# Changing an antibody against a two-component response regulator

An arginine on a target helix sits at the heart of this site, met by both chains of an antibody Fv. The target is a two-component response regulator from Enterobacteriaceae.

Target sequence: MSRHTLELDGEPIKLTRAEYEMLVAFVTNPGEILSRERLLRMLSARRVENPDLRTVDVLIRRLRHKLSADLLVTQHGEGYFLAADVC

Starting antibody: VH: EVQLLESGGGVVQPGGSLRLSCAASGFTFSSYNMNWVRQAPGRGLEWVSAIYSYDGSTYYADSVKGRFTISRDNSKNTLYLQMNSLRAEDTAVYYCAKEDPYYPGTPTSSGPAYWGQGTLVTVSS VL: DIVMTQSPLSLPVTPGEPASISCRSSQSFDPEEYEPEIDWYLQKPGQSPQLLIYLASNRASGVPDRFSGSGSGTDFTLKISRVEAEDVGVYYCMQSLTTPLTFGQGTRLEIK

Structure prediction before any mutation:
Amino acid sequence: MSRHTLELDGEPIKLTRAEYEMLVAFVTNPGEILSRERLLRMLSARRVENPDLRTVDVLIRRLRHKLSADLLVTQHGEGYFLAADVC
Amino acid sequence: EVQLLESGGGVVQPGGSLRLSCAASGFTFSSYNMNWVRQAPGRGLEWVSAIYSYDGSTYYADSVKGRFTISRDNSKNTLYLQMNSLRAEDTAVYYCAKEDPYYPGTPTSSGPAYWGQGTLVTVSS
Amino acid sequence: DIVMTQSPLSLPVTPGEPASISCRSSQSFDPEEYEPEIDWYLQKPGQSPQLLIYLASNRASGVPDRFSGSGSGTDFTLKISRVEAEDVGVYYCMQSLTTPLTFGQGTRLEIK
Repeated sequence: MSRHTLELDGEPIKLTRAEYEMLVAFVTNPGEILSRERLLRMLSARRVENPDLRTVDVLIRRLRHKLSADLLVTQHGEGYFLAADVC
Repeated sequence: EVQLLESGGGVVQPGGSLRLSCAASGFTFSSYNMNWVRQAPGRGLEWVSAIYSYDGSTYYADSVKGRFTISRDNSKNTLYLQMNSLRAEDTAVYYCAKEDPYYPGTPTSSGPAYWGQGTLVTVSS
Repeated sequence: DIVMTQSPLSLPVTPGEPASISCRSSQSFDPEEYEPEIDWYLQKPGQSPQLLIYLASNRASGVPDRFSGSGSGTDFTLKISRVEAEDVGVYYCMQSLTTPLTFGQGTRLEIK
């Protein structure tokens, strides 16, 4: 899938494929802390590139920038989770 | 006024050890990823190591893996690089560099944004 | 590892004229997969590197308007619209999407 348009407050937001897949992981696991390692496994399973844990953090930064600074909450040392009001 | 000041460089024989320090000020040190980047004389830049504020995890270039150890002391606002089993090809100026993620809250990764002045390490017999 | 390749490696420029530096990555930053995690640095003679451009196209704080960055996929460009004497130094591109972080070889800009 080459283009992913999400609507937030009635405005279209374009996500890259990796960003979209990461957001879907959070949306389908509401309230769950997703570890960087689990998110990395998801990214690696669908790609010929070799993403690493840094790539996960980059994508989190991109999602926060494109959607909301409060969207994805860092659980220090454990991973990230979707803020309750977005589910 | 991010300030980064490296120290601890010097001349050492092959197989020797050296510890570099980077004194940080002007920001909340514990909140940001920190990097070491080196530059051999007359050469380009080479990333060496990073330590992540998120969980304290550490990463190394293959050329230094197993020989160098990055660490930080948040109570002293100081980044360290312990260099063991030094080789001639480790001769370089070593820079301390701070990442500057765009969003507030718990920092995530970005490229190195602020750099110190560097400290010279010379490995020669 | 992602290899970053710069061209030219040496760039003599007449003051007041434009300059352009190319950076190519060994792996595509496919715009449908990832946004570019490409930064540009200037190392002036006798100084440490300083950030000029981050995320391919954003000027860092205090960087003059004459510097601009662009590109996507594997090809990225730094442009200086009118070169000034203080722009002399070595320019590096760098990718920070994956570890290890990797730099281009550097482009030495000289006034001629």

All structures and binding effects here are computed predictions, not measurements. Numbering runs sequentially along each chain rather than following an antibody scheme. Binder residues are marked heavy-chain or light-chain; all others belong to the target. The starting antibody is the current lead until a trial improves on it.

## Heavy-chain p.Tyr52Lys + p.Ser109Thr + light-chain p.Tyr34Val + p.Leu97Phe

Could these changes cost the binder some grip?

Yes, the predicted grip loosens greatly, and no reliable complex emerges. Lysine replaces a tyrosine that hydrogen-bonds to Arg54, possibly causing repulsion, while valine shrinks a side chain resting against Ala18, Thr55 and Leu59. No single change can be blamed.

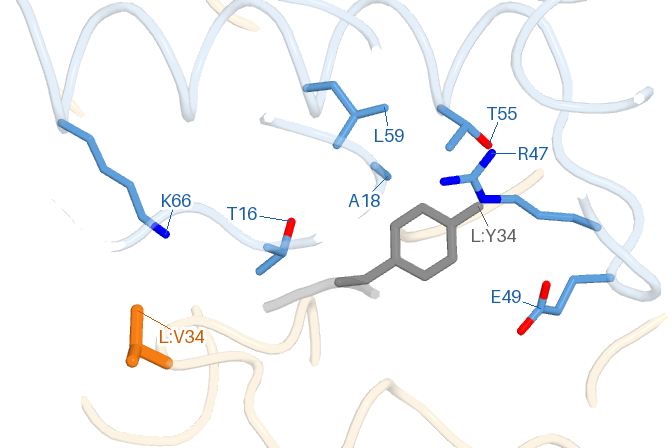
Light-chain p.Tyr34Val is overlaid on the earlier pose, with the old side chain gray, the new orange, and target residues including Ala18, Thr55 and Leu59 blue. The close-ups each come from a single predicted structure, whose polar contacts are dashed; the text counts only contacts that most of the models share.

## Light-chain p.Pro31Thr

How does binding shift, if at all, with this threonine?

Predicted binding shifts sharply downward. The proline only grazes Thr16, yet the variant cannot be placed with confidence. Contacts do not explain this; proline's rigidity may shape the surrounding loop.

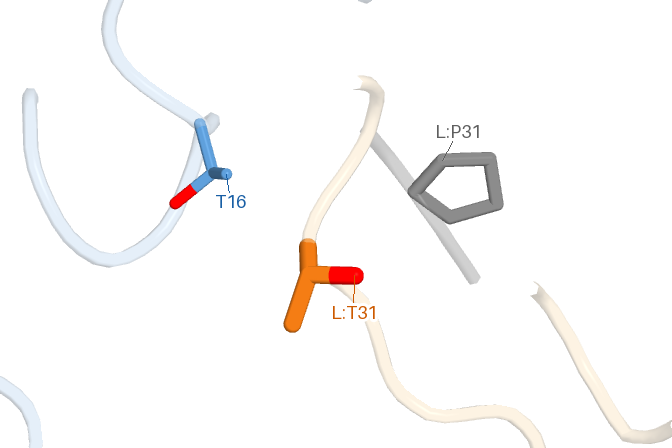
Light-chain p.Pro31Thr is overlaid on the earlier pose beside target Thr16.

## Heavy-chain p.Tyr52Ser + p.Glu99Arg + p.Tyr102Pro + light-chain p.Tyr34Gly

Would this set be a gain or a loss?

A large predicted loss, with no dependable pose. Heavy-chain Glu99 forms a salt bridge with Arg54, so an arginine there could turn attraction into repulsion. Losing the contacting rings of heavy-chain Tyr52 and light-chain Tyr34 may also matter.

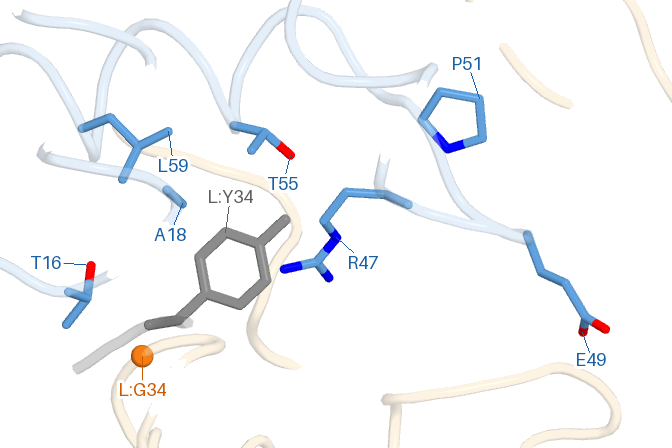
Light-chain p.Tyr34Gly appears with target Ala18, Thr55 and Leu59.

## Heavy-chain p.Asp55Trp + p.Tyr59Trp + p.Tyr103Thr + light-chain p.Glu33Ala

Could this combination loosen the binder's hold?

Yes, the modelled hold is far weaker, and the binder's placement becomes uncertain. The changes remove acids that pair with Arg36, Arg17 and Arg47, a plausible cost, though the bulky tryptophans could contribute too.

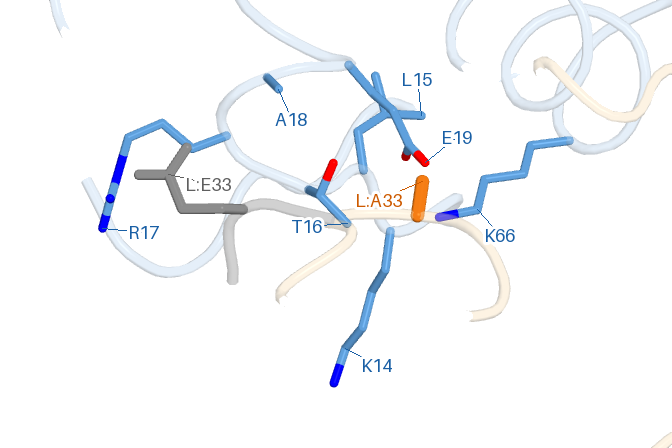
Light-chain p.Glu33Ala is overlaid on the earlier pose near target Thr16, Arg17 and Ala18.

## Heavy-chain p.Ser110Asn

Which way, if any, does this asparagine move binding?

Predicted binding moves upward, and the variant becomes the current lead. Serine offers only a backbone hydrogen bond to Arg54. Asparagine keeps it, adds hydrogen bonds to Arg61 and rests against Val58 and Arg61, probably helped by its longer reach. Heavy-chain Glu99 also gains a salt bridge with Arg61.

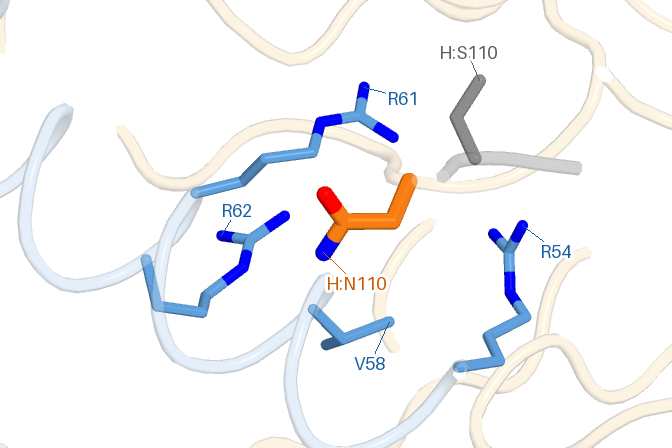
Heavy-chain p.Ser110Asn appears with target Arg54, Val58, Arg61 and Arg62.

## Heavy-chain p.Gly56Ser

Would this serine be a gain or a loss?

Neither: predicted binding is about the same, and the change is not kept. Both glycine and serine lack lasting target contact at this CDR-H2 position.

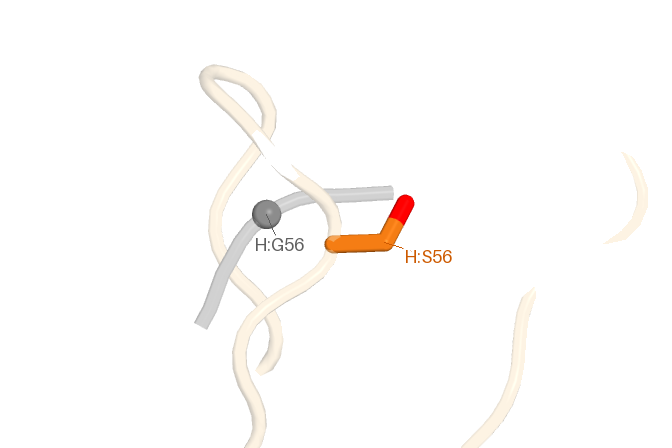
Heavy-chain p.Gly56Ser is shown with the old binder overlaid on the new pose and no target residue close enough to draw.

## Light-chain p.Thr99Val

Could valine here cost some grip?

No, the predicted grip stays much as before, as does the current lead. Valine loses threonine's side-chain hydrogen bond to Asp52 but keeps the backbone bond and the contact with Arg54, suggesting the hydroxyl is dispensable.

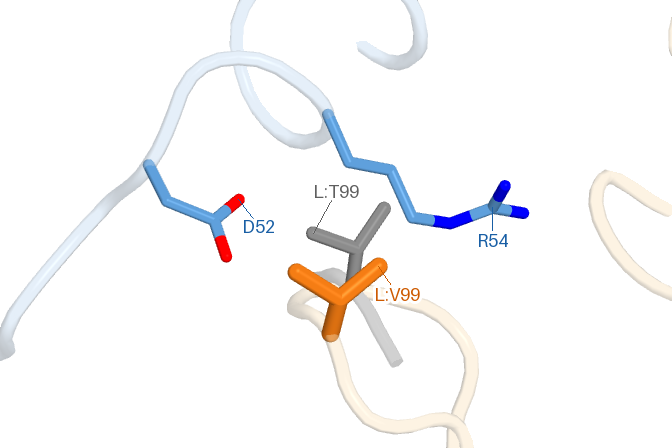
Light-chain p.Thr99Val appears with target Asp52 and Arg54.

## Heavy-chain p.Asn33Gln + p.Tyr103Phe + light-chain p.Tyr34His + p.Leu55Phe

How does binding respond to this set?

It falls steeply in the prediction, leaving no trustworthy pose. Light-chain Tyr34 lies against Ala18, Thr55 and Leu59 and hydrogen-bonds to Arg47. Histidine may cover that patch poorly, though its effect is not isolated.

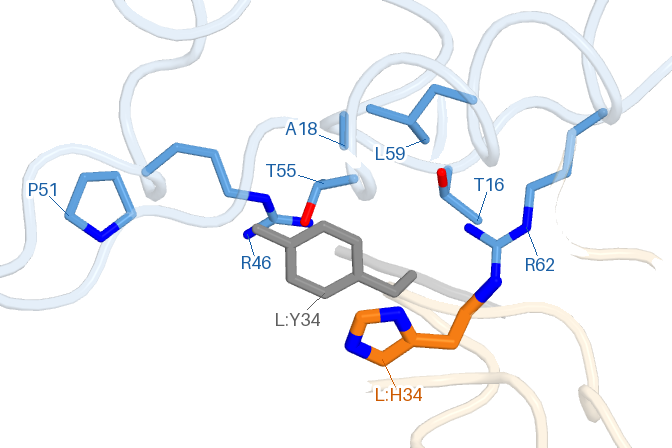
Light-chain p.Tyr34His appears with target Ala18, Thr55 and Leu59.

## Heavy-chain p.Ser53Glu + p.Tyr102Phe + p.Thr106Tyr + light-chain p.Glu33Asp

Would these changes amount to a gain or a loss?

A predicted gain, and all four enter the current lead. Heavy-chain Phe102 settles against Arg64, His65 and Ala69, where tyrosine only brushes His65; the less polar ring may fit better. Light-chain Asp33 preserves the salt bridges with Arg17 and Arg47, and light-chain Asp30 gains one with Arg17. Heavy-chain Glu53 merely skims His76, while heavy-chain Tyr106 retains a backbone bond to His65. The credit belongs to the set.

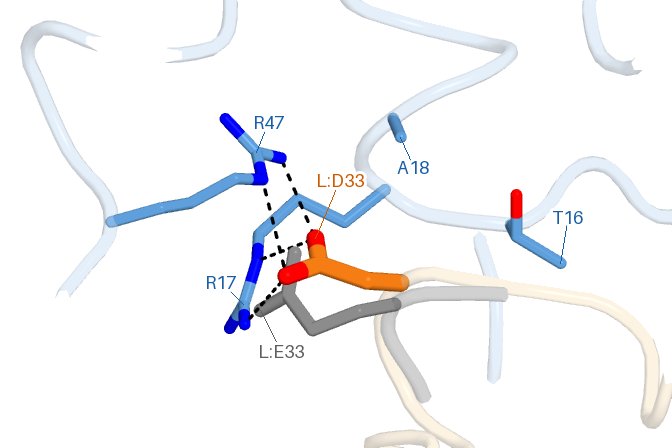
Light-chain p.Glu33Asp appears with target Thr16, Arg17, Ala18 and Arg47.

## Heavy-chain p.Glu53Gln + p.Tyr54Phe + p.Pro107Leu + p.Thr108Asp

Could this set weaken the grip?

Yes, the computed grip weakens greatly. Phenylalanine still lies against the target but lacks tyrosine's hydrogen bond to the Gly79 backbone. In CDR-H3, proline's contact with His65 and threonine's backbone bond to Arg62 disappear, as does the bridge from heavy-chain Glu99 to Arg61. Any of these could contribute.

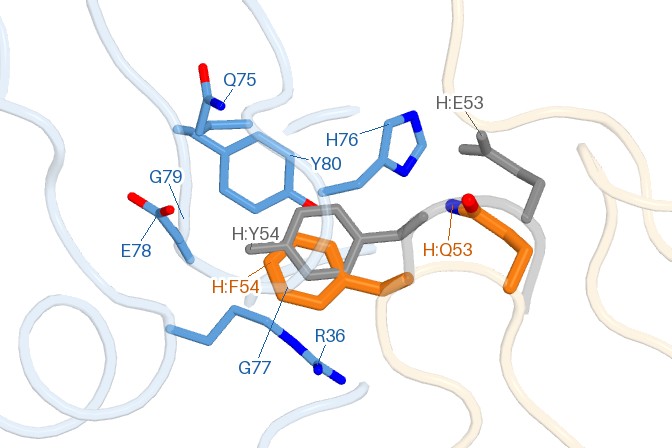
Heavy-chain p.Tyr54Phe + p.Glu53Gln appear with target Arg36, His76, Gly79 and Tyr80.

## Light-chain p.Leu97Ala

How does binding shift, if at all, with alanine here?

It is predicted to shift far downward. Leucine nestles against Thr55 and bonds to it backbone to backbone. Alanine loses both contacts, though another backbone hydrogen bond to Thr55 survives. Leucine's bulk probably helps seat CDR-L3 on this helix.

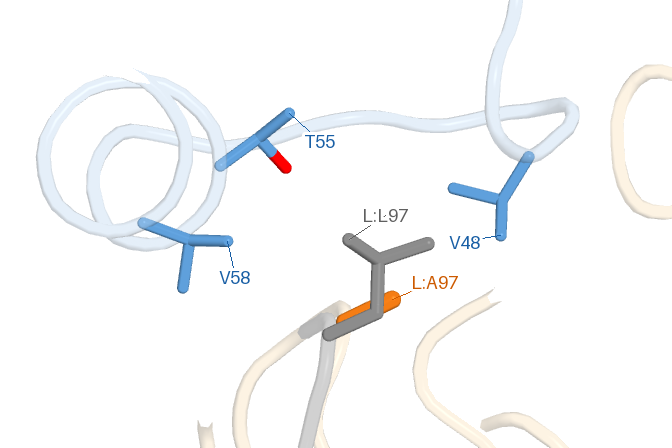
Light-chain p.Leu97Ala appears with target Val48, Thr55 and Val58.

## Heavy-chain p.Tyr54Met + p.Asp55Gln + light-chain p.Asp30Arg + p.Leu97Gly

Is this combination a gain or a loss?

A large computed loss, without a credible complex. It removes the acids paired with Arg36 and Arg17, the ring against Thr74 and Tyr80, and the leucine against Thr55. Given the alanine result, losing that leucine might alone suffice.

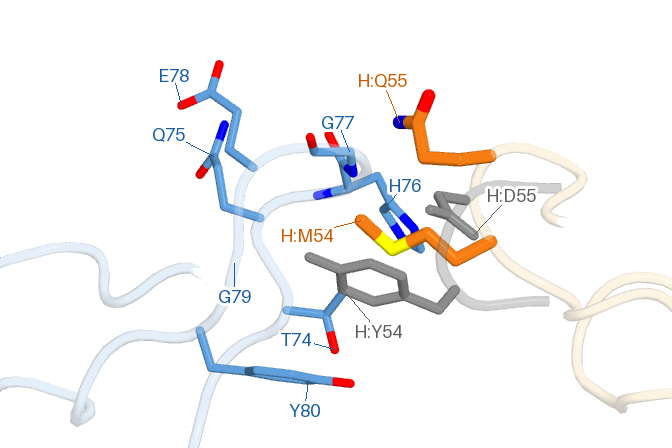
Heavy-chain p.Tyr54Met + p.Asp55Gln are overlaid on the earlier pose near target Thr74, Gly79 and Tyr80.

## Heavy-chain p.Ser57Asn

Could this asparagine cost the binder some hold?

No, the expected hold is about the same, and the change is not carried forward. Either side chain only brushes Arg36.

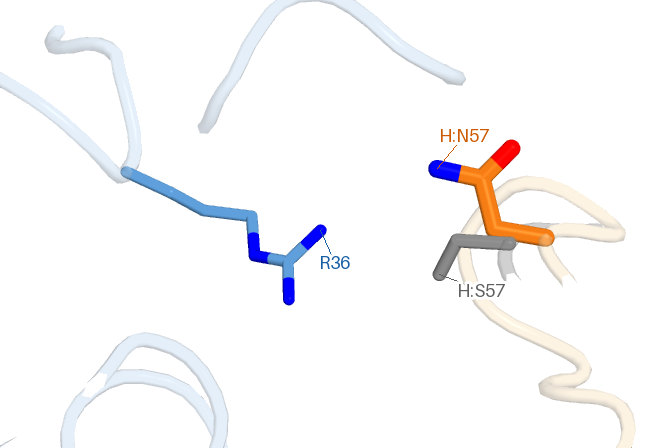
Heavy-chain p.Ser57Asn appears beside target Arg36.

## Heavy-chain p.Tyr59Asn

Does binding shift with this replacement?

It shifts downward in the prediction. Tyrosine hydrogen-bonds to Arg36, whereas asparagine makes no consistent target contact, presumably because it is too short.

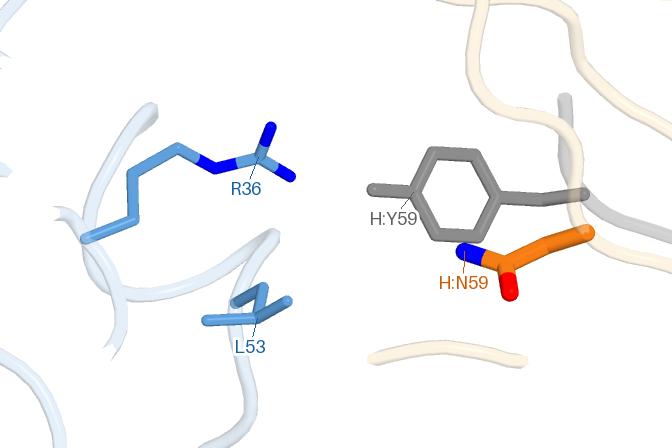
Heavy-chain p.Tyr59Asn appears with target Arg36 and Leu53.

## Heavy-chain p.Glu99Met + p.Phe102Leu + p.Gly105Tyr + light-chain p.Leu97Trp

Would these replacements bring a gain or a loss?

A large predicted loss, with the pose unresolved. Methionine cannot reproduce glutamate's salt bridges to Arg54 and Arg61, and the new rings might crowd His65 and Thr55. This trial cannot separate those possibilities.

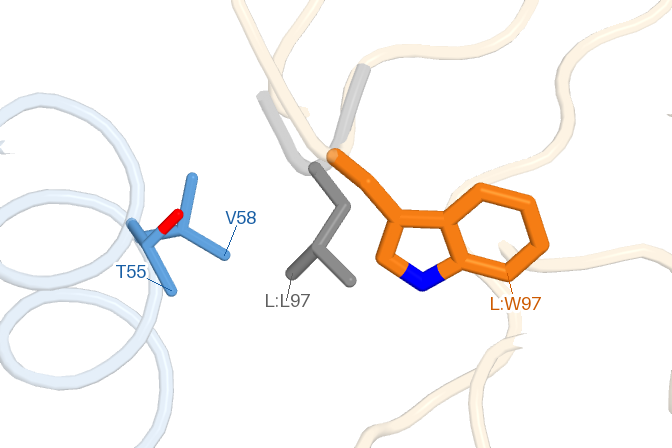
Light-chain p.Leu97Trp appears with target Thr55 and Val58.

## Heavy-chain p.Tyr54Phe + p.Pro101Phe + p.Gly111His + light-chain p.Asp30Gly

Could these changes reduce the grip?

Yes, the modelled grip loosens severely, and no convincing pose remains. The hydroxyl that bonds to Gly79 and the acid paired with Arg17 are gone. Replacing proline and glycine may also distort CDR-H3.

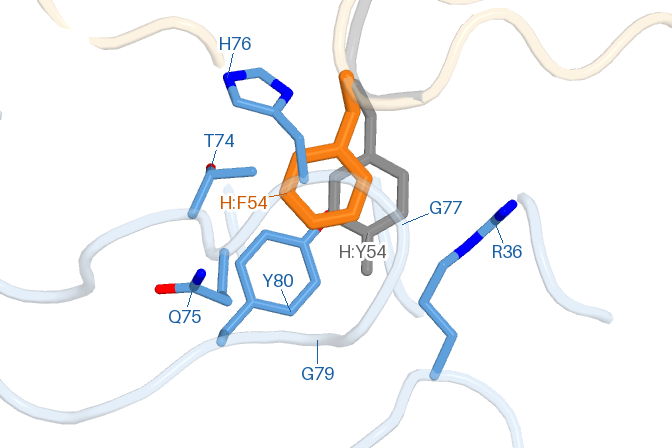
Heavy-chain p.Tyr54Phe is overlaid on the earlier pose near target Arg36, Thr74, Gly79 and Tyr80.

## Heavy-chain p.Ser109Trp + light-chain p.Ser28Thr + p.Leu55Ile + p.Ser96Glu

How does binding move, if at all, with this set?

Predicted binding moves downward. Light-chain Glu96 adds a salt bridge to Arg54, but heavy-chain Glu99 loses its bridge to Arg61, and light-chain Ile55 only grazes Arg62, where leucine sits snugly. Such losses apparently outweigh the new charge pair.

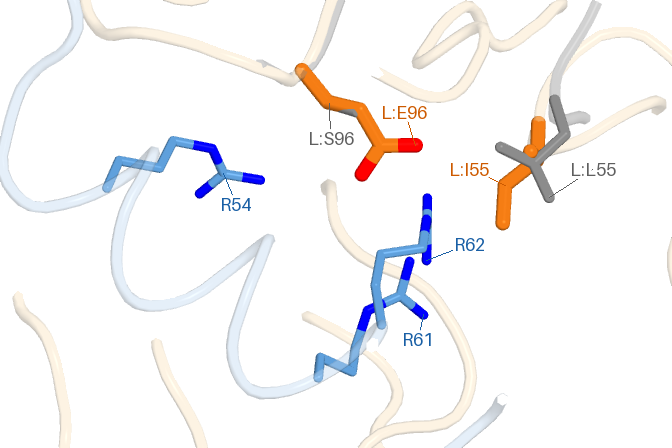
Light-chain p.Ser96Glu + p.Leu55Ile appear with target Arg54, Arg61 and Arg62.

## Heavy-chain p.Ser53Glu + p.Tyr102Phe + p.Thr106Tyr + p.Ser110Asn + light-chain p.Glu33Asp

These changes make up the best design overall. It is predicted to bind far better than the start, with moderate confidence in its modelled interface.

Final antibody: VH: EVQLLESGGGVVQPGGSLRLSCAASGFTFSSYNMNWVRQAPGRGLEWVSAIYEYDGSTYYADSVKGRFTISRDNSKNTLYLQMNSLRAEDTAVYYCAKEDPFYPGYPTSNGPAYWGQGTLVTVSS VL: DIVMTQSPLSLPVTPGEPASISCRSSQSFDPEDYEPEIDWYLQKPGQSPQLLIYLASNRASGVPDRFSGSGSGTDFTLKISRVEAEDVGVYYCMQSLTTPLTFGQGTRLEIK

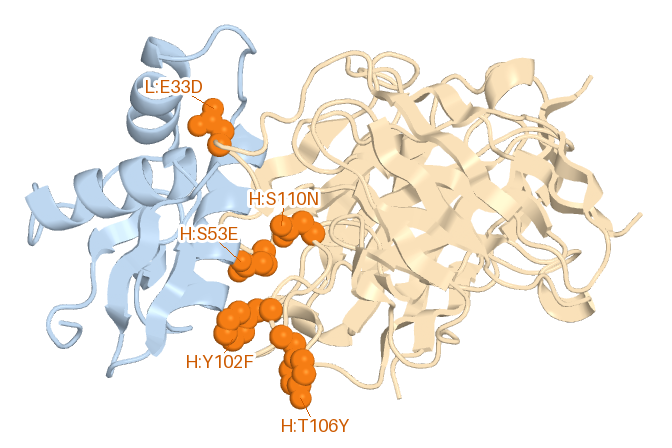
The final complex shows the target in pale blue and the binder in pale orange, with changed side chains as orange spheres.

The predictions favor acids facing the target's arginines: heavy-chain Glu99 at Arg54 and Arg61, heavy-chain Asp55 at Arg36, and light-chain Asp30 and Asp33 around Arg17. They also favor rings at heavy-chain Tyr52 by Arg54, heavy-chain Tyr54 by Gly79, heavy-chain Phe102 by His65 and light-chain Tyr34 by Leu59. All of these preferences rest on contacts and grouped changes.

Single changes give firmer support for an amide reaching Arg61 from heavy-chain Asn110, a long hydrogen-bonding side chain at heavy-chain Tyr59, hydrophobic bulk against Thr55 at light-chain Leu97, and keeping light-chain Pro31. The predictions argue against shortening these contacting side chains, neutralizing or reversing the acids, or adding a salt bridge at the expense of established contacts.